The site on this HxlR family transcriptional regulator from Alphaproteobacteria poses a problem of mixed chemistry. Its helices present a long, largely nonpolar surface of leucine, valine, alanine and tryptophan, bordered by acidic and basic side chains. A binder must cover that surface while leaving the charged groups with either a partner or access to water.

Target sequence: MVLDRIGDKWAVLILILLQTEPRRFNQLRRGIEGISQKMLAQTLRSLERDGLVSRRAFATVPVTVEYAITPLGRTLAETVDALRIWAETHISAVVEAQRDYDRRQEGEAAQAA

The starting design is a three-helix minibinder of 88 residues: SKELLKELEKFLRKFEKSFKKLKKIVKKLRKLSKNKGSAKEIRKEIRKARKLLQELAEEAFRFARKAARENPELARFFLRKLAKILSS

Predicted structure:
Amino acid sequence: MVLDRIGDKWAVLILILLQTEPRRFNQLRRGIEGISQKMLAQTLRSLERDGLVSRRAFATVPVTVEYAITPLGRTLAETVDALRIWAETHISAVVEAQRDYDRRQEGEAAQAA
Amino acid sequence: SKELLKELEKFLRKFEKSFKKLKKIVKKLRKLSKNKGSAKEIRKEIRKARKLLQELAEEAFRFARKAARENPELARFFLRKLAKILSS
């Protein structure tokens, strides 16, 4: 809802997933419903360029590549979460009250007709 | 760097003013809901609040990413200031 325009939604979702643990490309793709492989790759490159995400290769067999959130990326994710919490606390509660009101008015109008 | 700081400070002032406006809209919505105000006016205020919140969030996110790319210390400063406004 908040930050759901343009490419901001994908960037926010990636940062949220990386807050808990580093992840491989396909783990991120599976964790974000509706993202294309092209969009995920583009967004990761952009976040890496911004210094919000890092890309790491490990000497495993086969080589493991993981994406991890940086300290600055974590700070940004926390700020976005604070804004989300504010919206949920103050606006979503009012929206729910309005939906309940509208349902009652529709029922009353149907009864009166 | 001086130009980025000026841009960030200008936006922070805009954000704070707009966030205060958003709080007033929410207060009006609570009054309308409590006093059984017209459904039309309640929907109008909800749309206004949502639009303002989306605009602020999108701009704040874009400024934060620009700052992170250009000057991480200014990004940390900007994010601290945003968090303070949101907690007020």

Its first helix lies against target W86, H90 and V94, its second runs from target D102 to target D50, and its third follows the target from L72 to L83. Each trial applies one or more swaps to the best design so far. All structures and changes in binding described here are computed, and none is measured. Residues belong to the binder unless identified as the target's.

## Trial 1: V26→I + F61→V + L79→A

V26 rests on target W86 and H90, F61 among target L3, D8, A11, V12 and L76, and L79 on target T75, L76 and T79. Predicted binding is diminished by these swaps, and the starting design stays. I26 keeps the same partners, but V61 reaches only target V12 and L76, and A79 scarcely meets its neighbours. Lost nonpolar packing is the likely cost, though its share at each position is unknown.

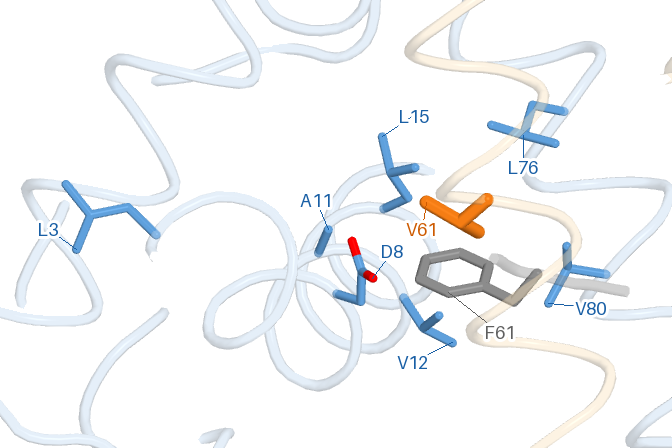
F61→V is shown near target A11, V12 and L76, with the old side chain gray, the new one orange and target residues blue. These views use one predicted model apiece and draw its polar contacts as dashes; the description keeps to bonds found in a majority of the models.

## Trial 2: F19→M

Consider replacing F19, which lies against target W86, with methionine. This greatly worsens predicted binding, and the binder can no longer be placed with confidence. Because the swap stands alone, it suggests that a flexible thioether cannot replace a flat aromatic ring against the tryptophan.

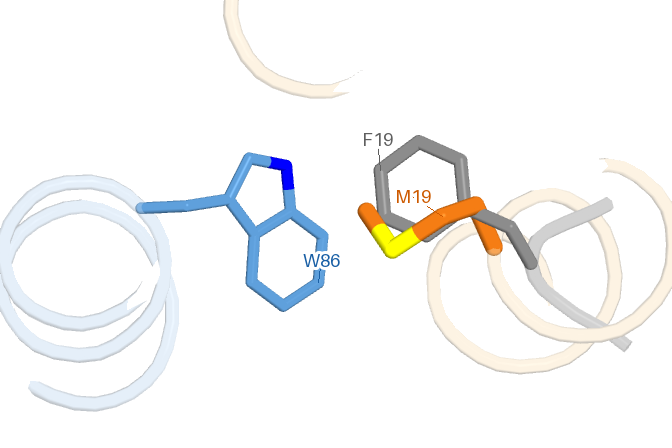
F19→M is shown beside target W86.

## Trial 3: A64→L + R69→H + L82→S

A64 touches target L76, R69 forms a salt bridge with target D50, and L82 meets target T79. Here the swaps sharply lower predicted binding, leaving no reliable model of the complex. Crowding at position 64, a lost charge pair and reduced nonpolar contact are all plausible causes.

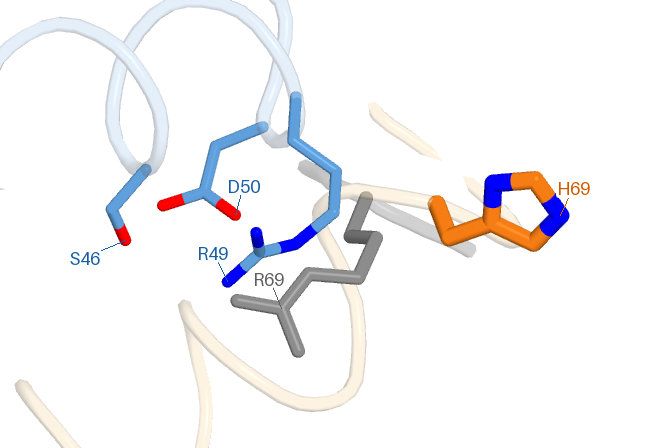
R69→H is shown near target S46, R49 and D50, with the variant laid onto the earlier design's pose.

## Trial 4: R65→Y

R65 makes a hydrogen bond to target S46 and a salt bridge with target D50. The computed change in binding for tyrosine is a large decrease, and the binder's placement becomes uncertain. Tyrosine can donate a hydrogen bond but lacks a positive charge, so the pairing with aspartate probably matters; the rigid ring may also fit poorly.

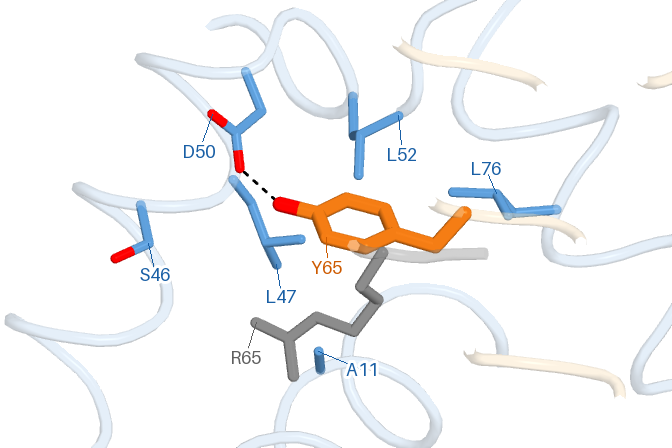
R65→Y is shown with target S46, L47 and D50.

## Trial 5: F61→H + R62→L + A75→E

F61 occupies the patch around target V12 and L76, R62 grazes target D8, and A75 sits against target L72. Predicted binding is greatly diminished by the swaps, and no dependable arrangement emerges. Histidine and glutamate would bring polar groups to nonpolar surroundings, where shedding water is likely to be costly.

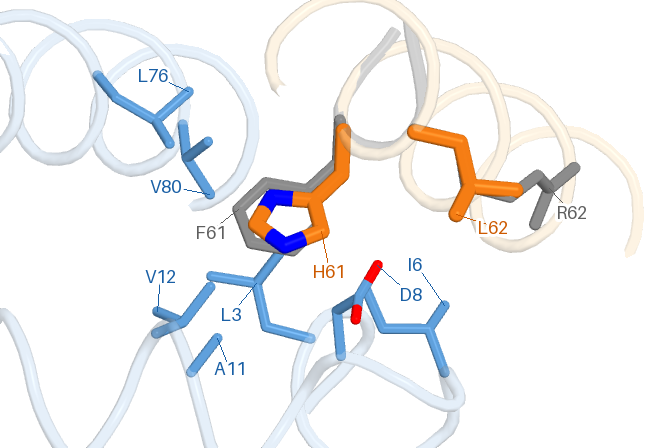
F61→H + R62→L is shown near target D8, A11, V12 and L76.

## Trial 6: R30→T + A68→H + R69→N

R30 lightly meets target H90, A68 fits against target L52 and L72, and R69 pairs with target D50. Replacing them makes predicted binding far worse. With the complex unresolved, the explanation is tentative: histidine may be too large at position 68, and asparagine cannot preserve the salt bridge.

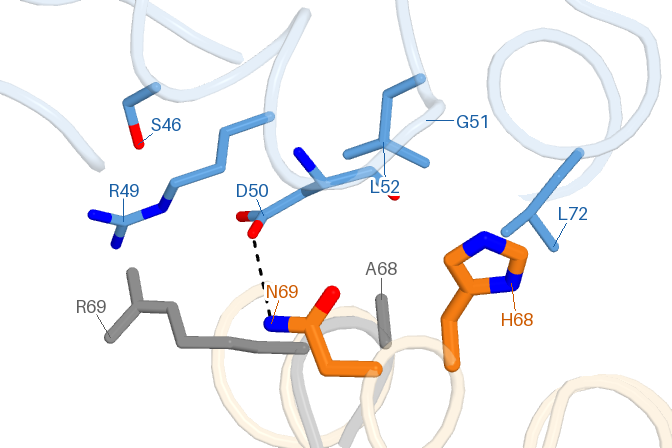
A68→H + R69→N is shown with target D50, L52 and L72.

## Trial 7: L86→I

L86, near the end of the third helix, contacts target A82 and L83. Here isoleucine raises predicted binding, and the swap is carried forward. I86 has the same partners, so the contacts do not explain the gain. Branching closer to the backbone may simply fit this surface better.

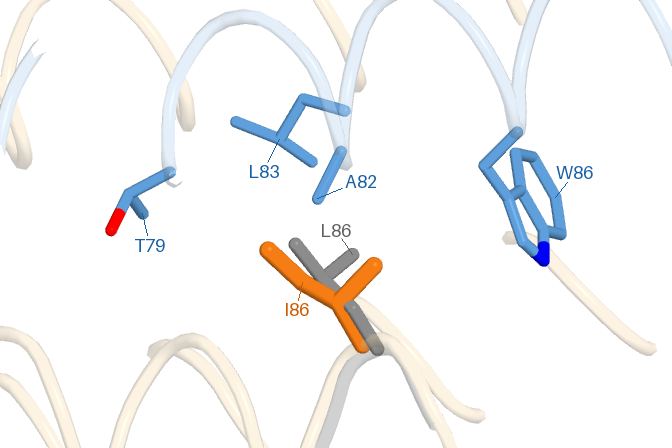
L86→I is shown beside target A82 and L83.

## Trial 8: L29→M + A57→V + A64→L

In the design now carrying I86, L29 lies on target V94, A57 skims target L3 and L83, and A64 meets target L76. The predicted change in binding is a steep decrease, with no trustworthy placement of the binder. Enlarging the alanines may hold the second helix away from the target. Leucine at position 64 is again suspect, but it has not been tested alone.

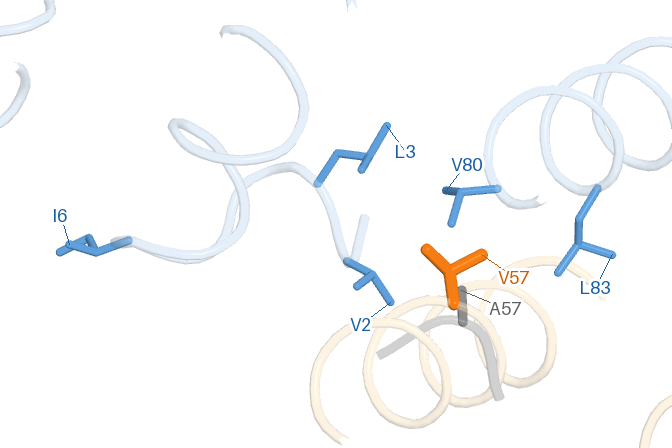
A57→V is shown near target L3, V80 and L83.

## Trial 9: A68→S + L82→S + I86→T

Here hydroxyl groups are examined at A68, beside target L52 and L72, at L82, beside target T79, and at I86, beside target A82 and L83. Predicted binding is diminished. S68 gains a hydrogen bond to the backbone of target D50, but S82 hardly reaches target T79 and T86 retains only target L83. The added polar contact apparently fails to repay the lost packing.

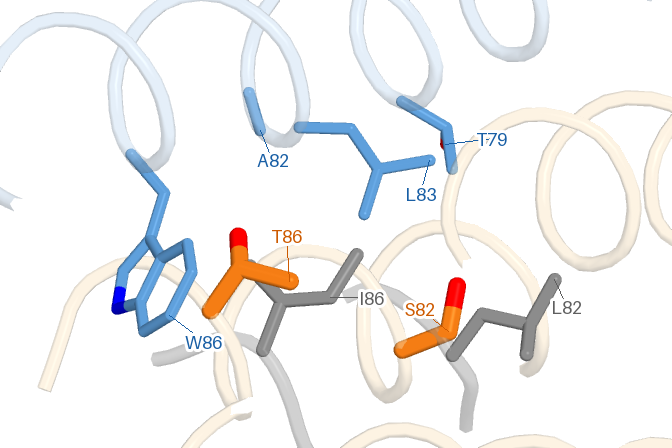
I86→T + L82→S is shown with target T79, A82 and L83.

## Trial 10: A68→I + R76→F + L79→M

Consider swaps at A68, against target L52 and L72, R76, at the edge of target L72, and L79, on target T75, L76 and T79. They worsen predicted binding severely. I68 meets target L72 and L76, F76 meets target L72 and T75, and M79 keeps the leucine's partners. However, A64 and A75 lose their contacts, suggesting that added bulk props apart closely fitted helices.

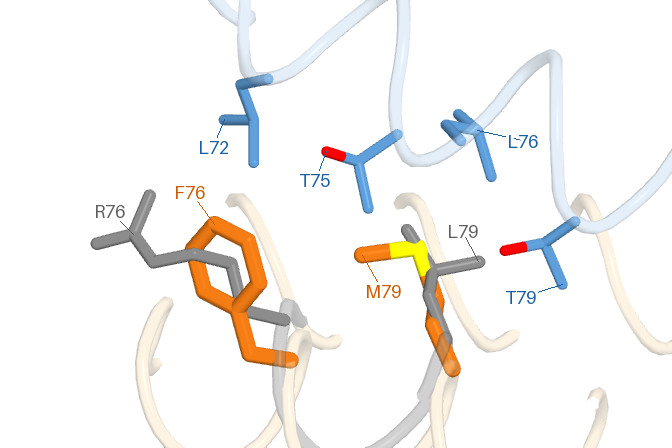
L79→M + R76→F is shown along target L72, T75, L76 and T79.

## Trial 11: F19→Y + F61→M + R76→Y

F19 leans on target W86, F61 contacts target D8, A11, V12, L15, L76 and V80, and R76 brushes target L72. Here the swaps lower predicted binding. Y19 adds a hydrogen bond to target W86, and Y76 adds packing and a hydrogen bond to the backbone of target L72. M61 loses target A11, L15 and V80, which may outweigh those additions.

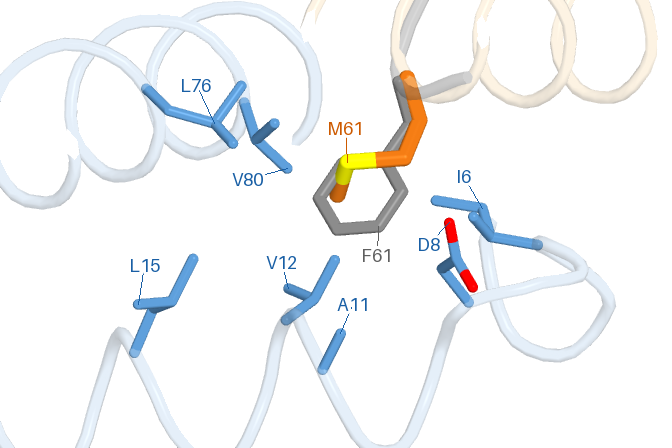
F61→M is shown among target A11, V12, L15, L76 and V80.

## Trial 12: I46→F + A64→M + L79→I

I46 touches target V95, A64 touches target L76, and L79 spans target T75, L76 and T79. The computed change in binding is a decrease. F46 extends to target V2 and I91, M64 reaches target T79, and I79 adds a backbone hydrogen bond to that threonine, while L82 loses contact with it. These contacts give no clear explanation, although a larger residue at position 64 again accompanies a loss.

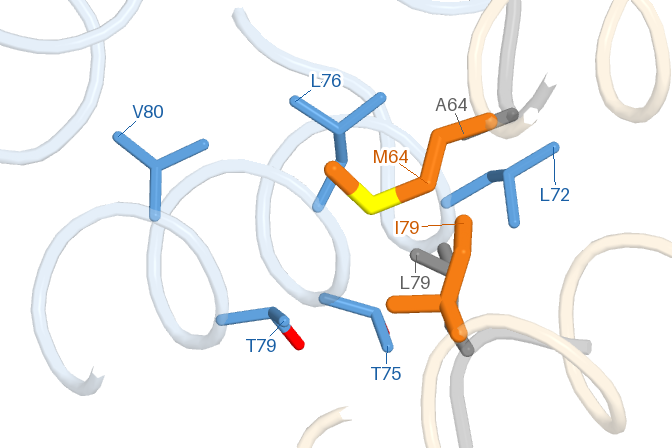
L79→I + A64→M is shown near target T75, L76 and T79.

## Trial 13: L56→M

Here methionine is examined in place of L56, which has no consistent contact with the target. Predicted binding is essentially unaffected, and the swap is not kept. M56 only grazes target L83, as might be expected of a position at the margin of the interface.

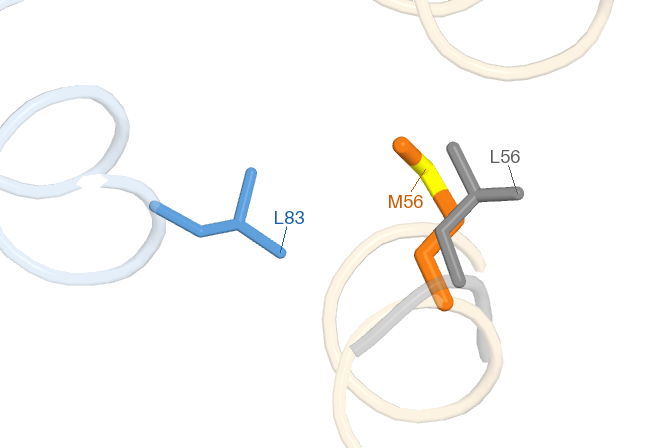
L56→M is shown beside target L83.

## Trial 14: F19→Y + L29→W + A75→Y

Consider enlarging F19, L29 and A75, which rest on target W86, V94 and L72, respectively. This makes predicted binding much worse, and no bound arrangement is modelled with confidence. Since Y19 is compatible with a defined complex in trial 11, the bulk of W29 or Y75 is the likelier difficulty.

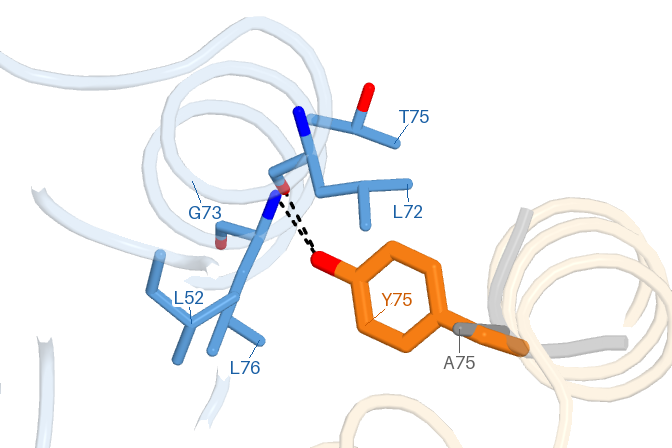
A75→Y is shown with target L52, L72 and L76.

## Trial 15: F15→D + S33→W + R69→Y

F15 and S33 make glancing contact with target L83 and A97, respectively, while R69 lies against target R49 and pairs with target D50. Here the swaps lower predicted binding. The binder shifts, W33 settles on target A97, and D15 has no stable partner. Y69 exchanges the salt bridge for a hydrogen bond to the backbone of target R49, and R65 loses its bond to target S46. Disruption of this polar cluster probably contributes.

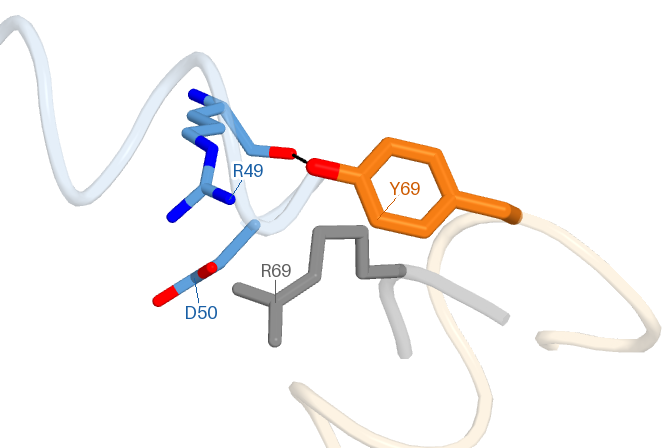
R69→Y is shown beside target R49 and D50.

## Trial 16: S33→D + E58→R + P72→E

S33, E58 and P72 only just reach target A97, R5 and L72, respectively. The predicted change in binding is negligible, and the swaps are not kept. D33 remains peripheral, R58 lies against target R5 despite their like charges, and E72 meets target L72 while A68 loses its contacts. Gains and losses may cancel, or these positions may matter little.

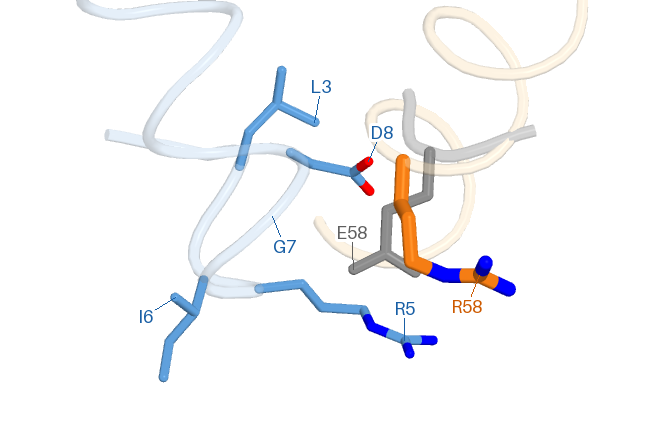
E58→R is shown near target R5 and D8.

## Trial 17: A39→R + L53→T + E58→I

A39 lies at the fringe of target Q98 and D102, L53 rests on target A87, and E58 brushes target R5. Predicted binding is enhanced by the swaps, and all three join I86 in the best design so far. R39 forms a salt bridge with target D102, T53 fits against target L83 and A87, and I58 grazes target K9. Elsewhere, F19 gains target L83 and K23 gains target W86. The new charge pair and closer seating are both plausible causes, but no swap is isolated.

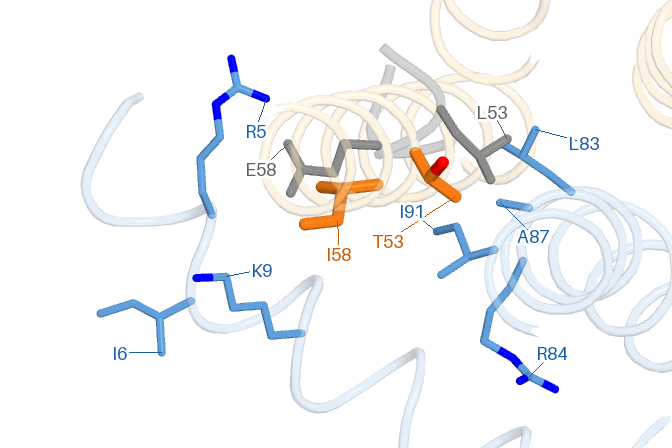
L53→T + E58→I is shown with target R5, K9, L83 and A87.

## Trial 18: R30→E + E59→D + R62→H

Consider swaps at R30, loosely adjoining target H90 and V94, E59, which lacks a regular partner, and R62, against the like-charged target R5. They leave predicted binding about where it is and are not adopted. E30 stays marginal, D59 forms a salt bridge with target R5, and H62 hydrogen bonds to target D8. Such interactions may gain little where water competes for the same groups.

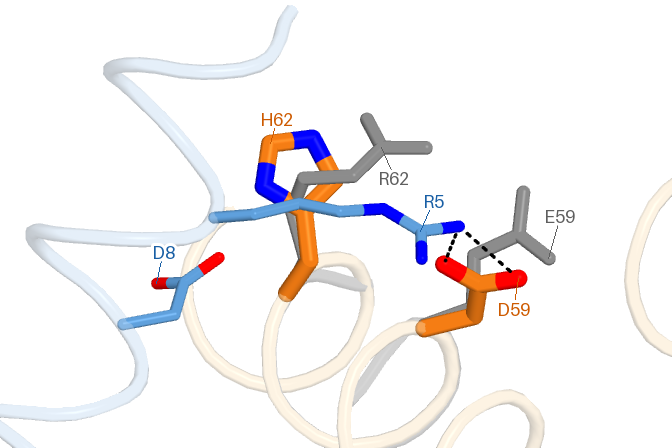
R62→H + E59→D is shown beside target R5 and D8.

## Trial 19: R30→M + R50→Q + L56→I

R30 skims target H90 and V94, R50 pairs with target E88 while lying on target I91, and L56 just reaches target L83. Here the swaps lower predicted binding sharply. M30 remains peripheral and I56 rests on target L83, but Q50 loses the salt bridge and most contact with target I91. Other swaps at positions 30 and 56 appear in neutral trials, making the loss of R50 the likeliest, though unproven, cause.

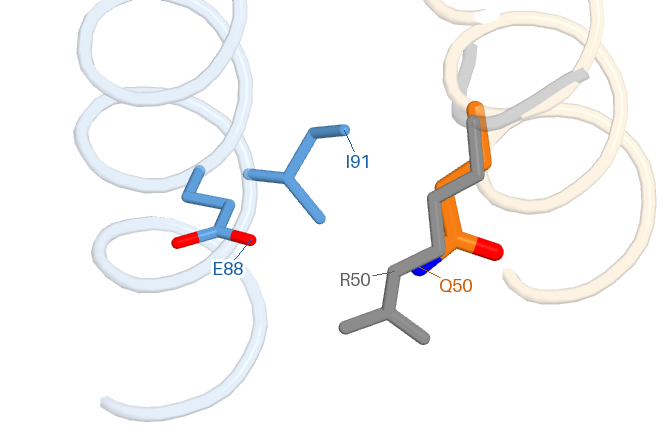
R50→Q is shown with target E88 and I91.

## The final design

The best design overall is that of trial 17. It carries A39→R + L53→T + E58→I + L86→I and is predicted to bind better than the starting design.

Final sequence: SKELLKELEKFLRKFEKSFKKLKKIVKKLRKLSKNKGSRKEIRKEIRKARKLTQELAIEAFRFARKAARENPELARFFLRKLAKIISS

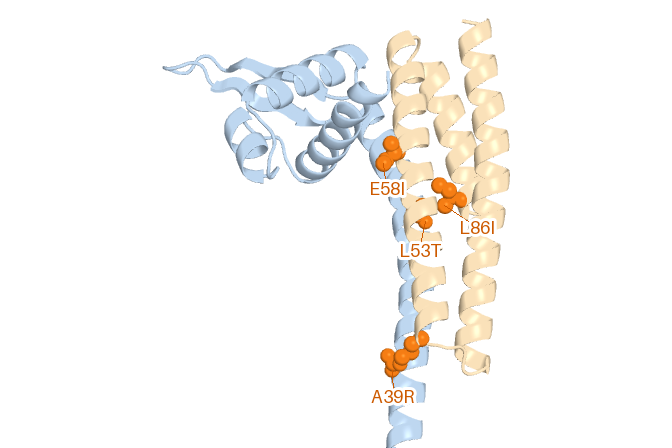
The whole final complex is shown with the target pale blue, the binder pale orange and the side chains that differ from the start as orange spheres.

The predictions favor a closely fitted nonpolar face supported by arginines. They favor phenylalanine at binder position 19, against target W86, and at position 61, among target A11, V12, L15 and L76. Along the third helix, aliphatic L79, L82 and I86 cover the target from T75 to L83. Around this face, R65 and R69 pair with target D50, R50 with target E88, and R39 with target D102. Single swaps support F19, R65 and I86 directly; the other preferences, including T53 against target L83 and A87, are inferred from combined swaps.

The predictions also favor keeping alanine at positions 57, 64, 68 and 75, where the helices appear to approach closely. They argue against adding bulk there, placing small or polar residues on the nonpolar face, or removing the arginines that pair with the target's acidic groups. Extra contacts at the margins do not by themselves improve predicted binding.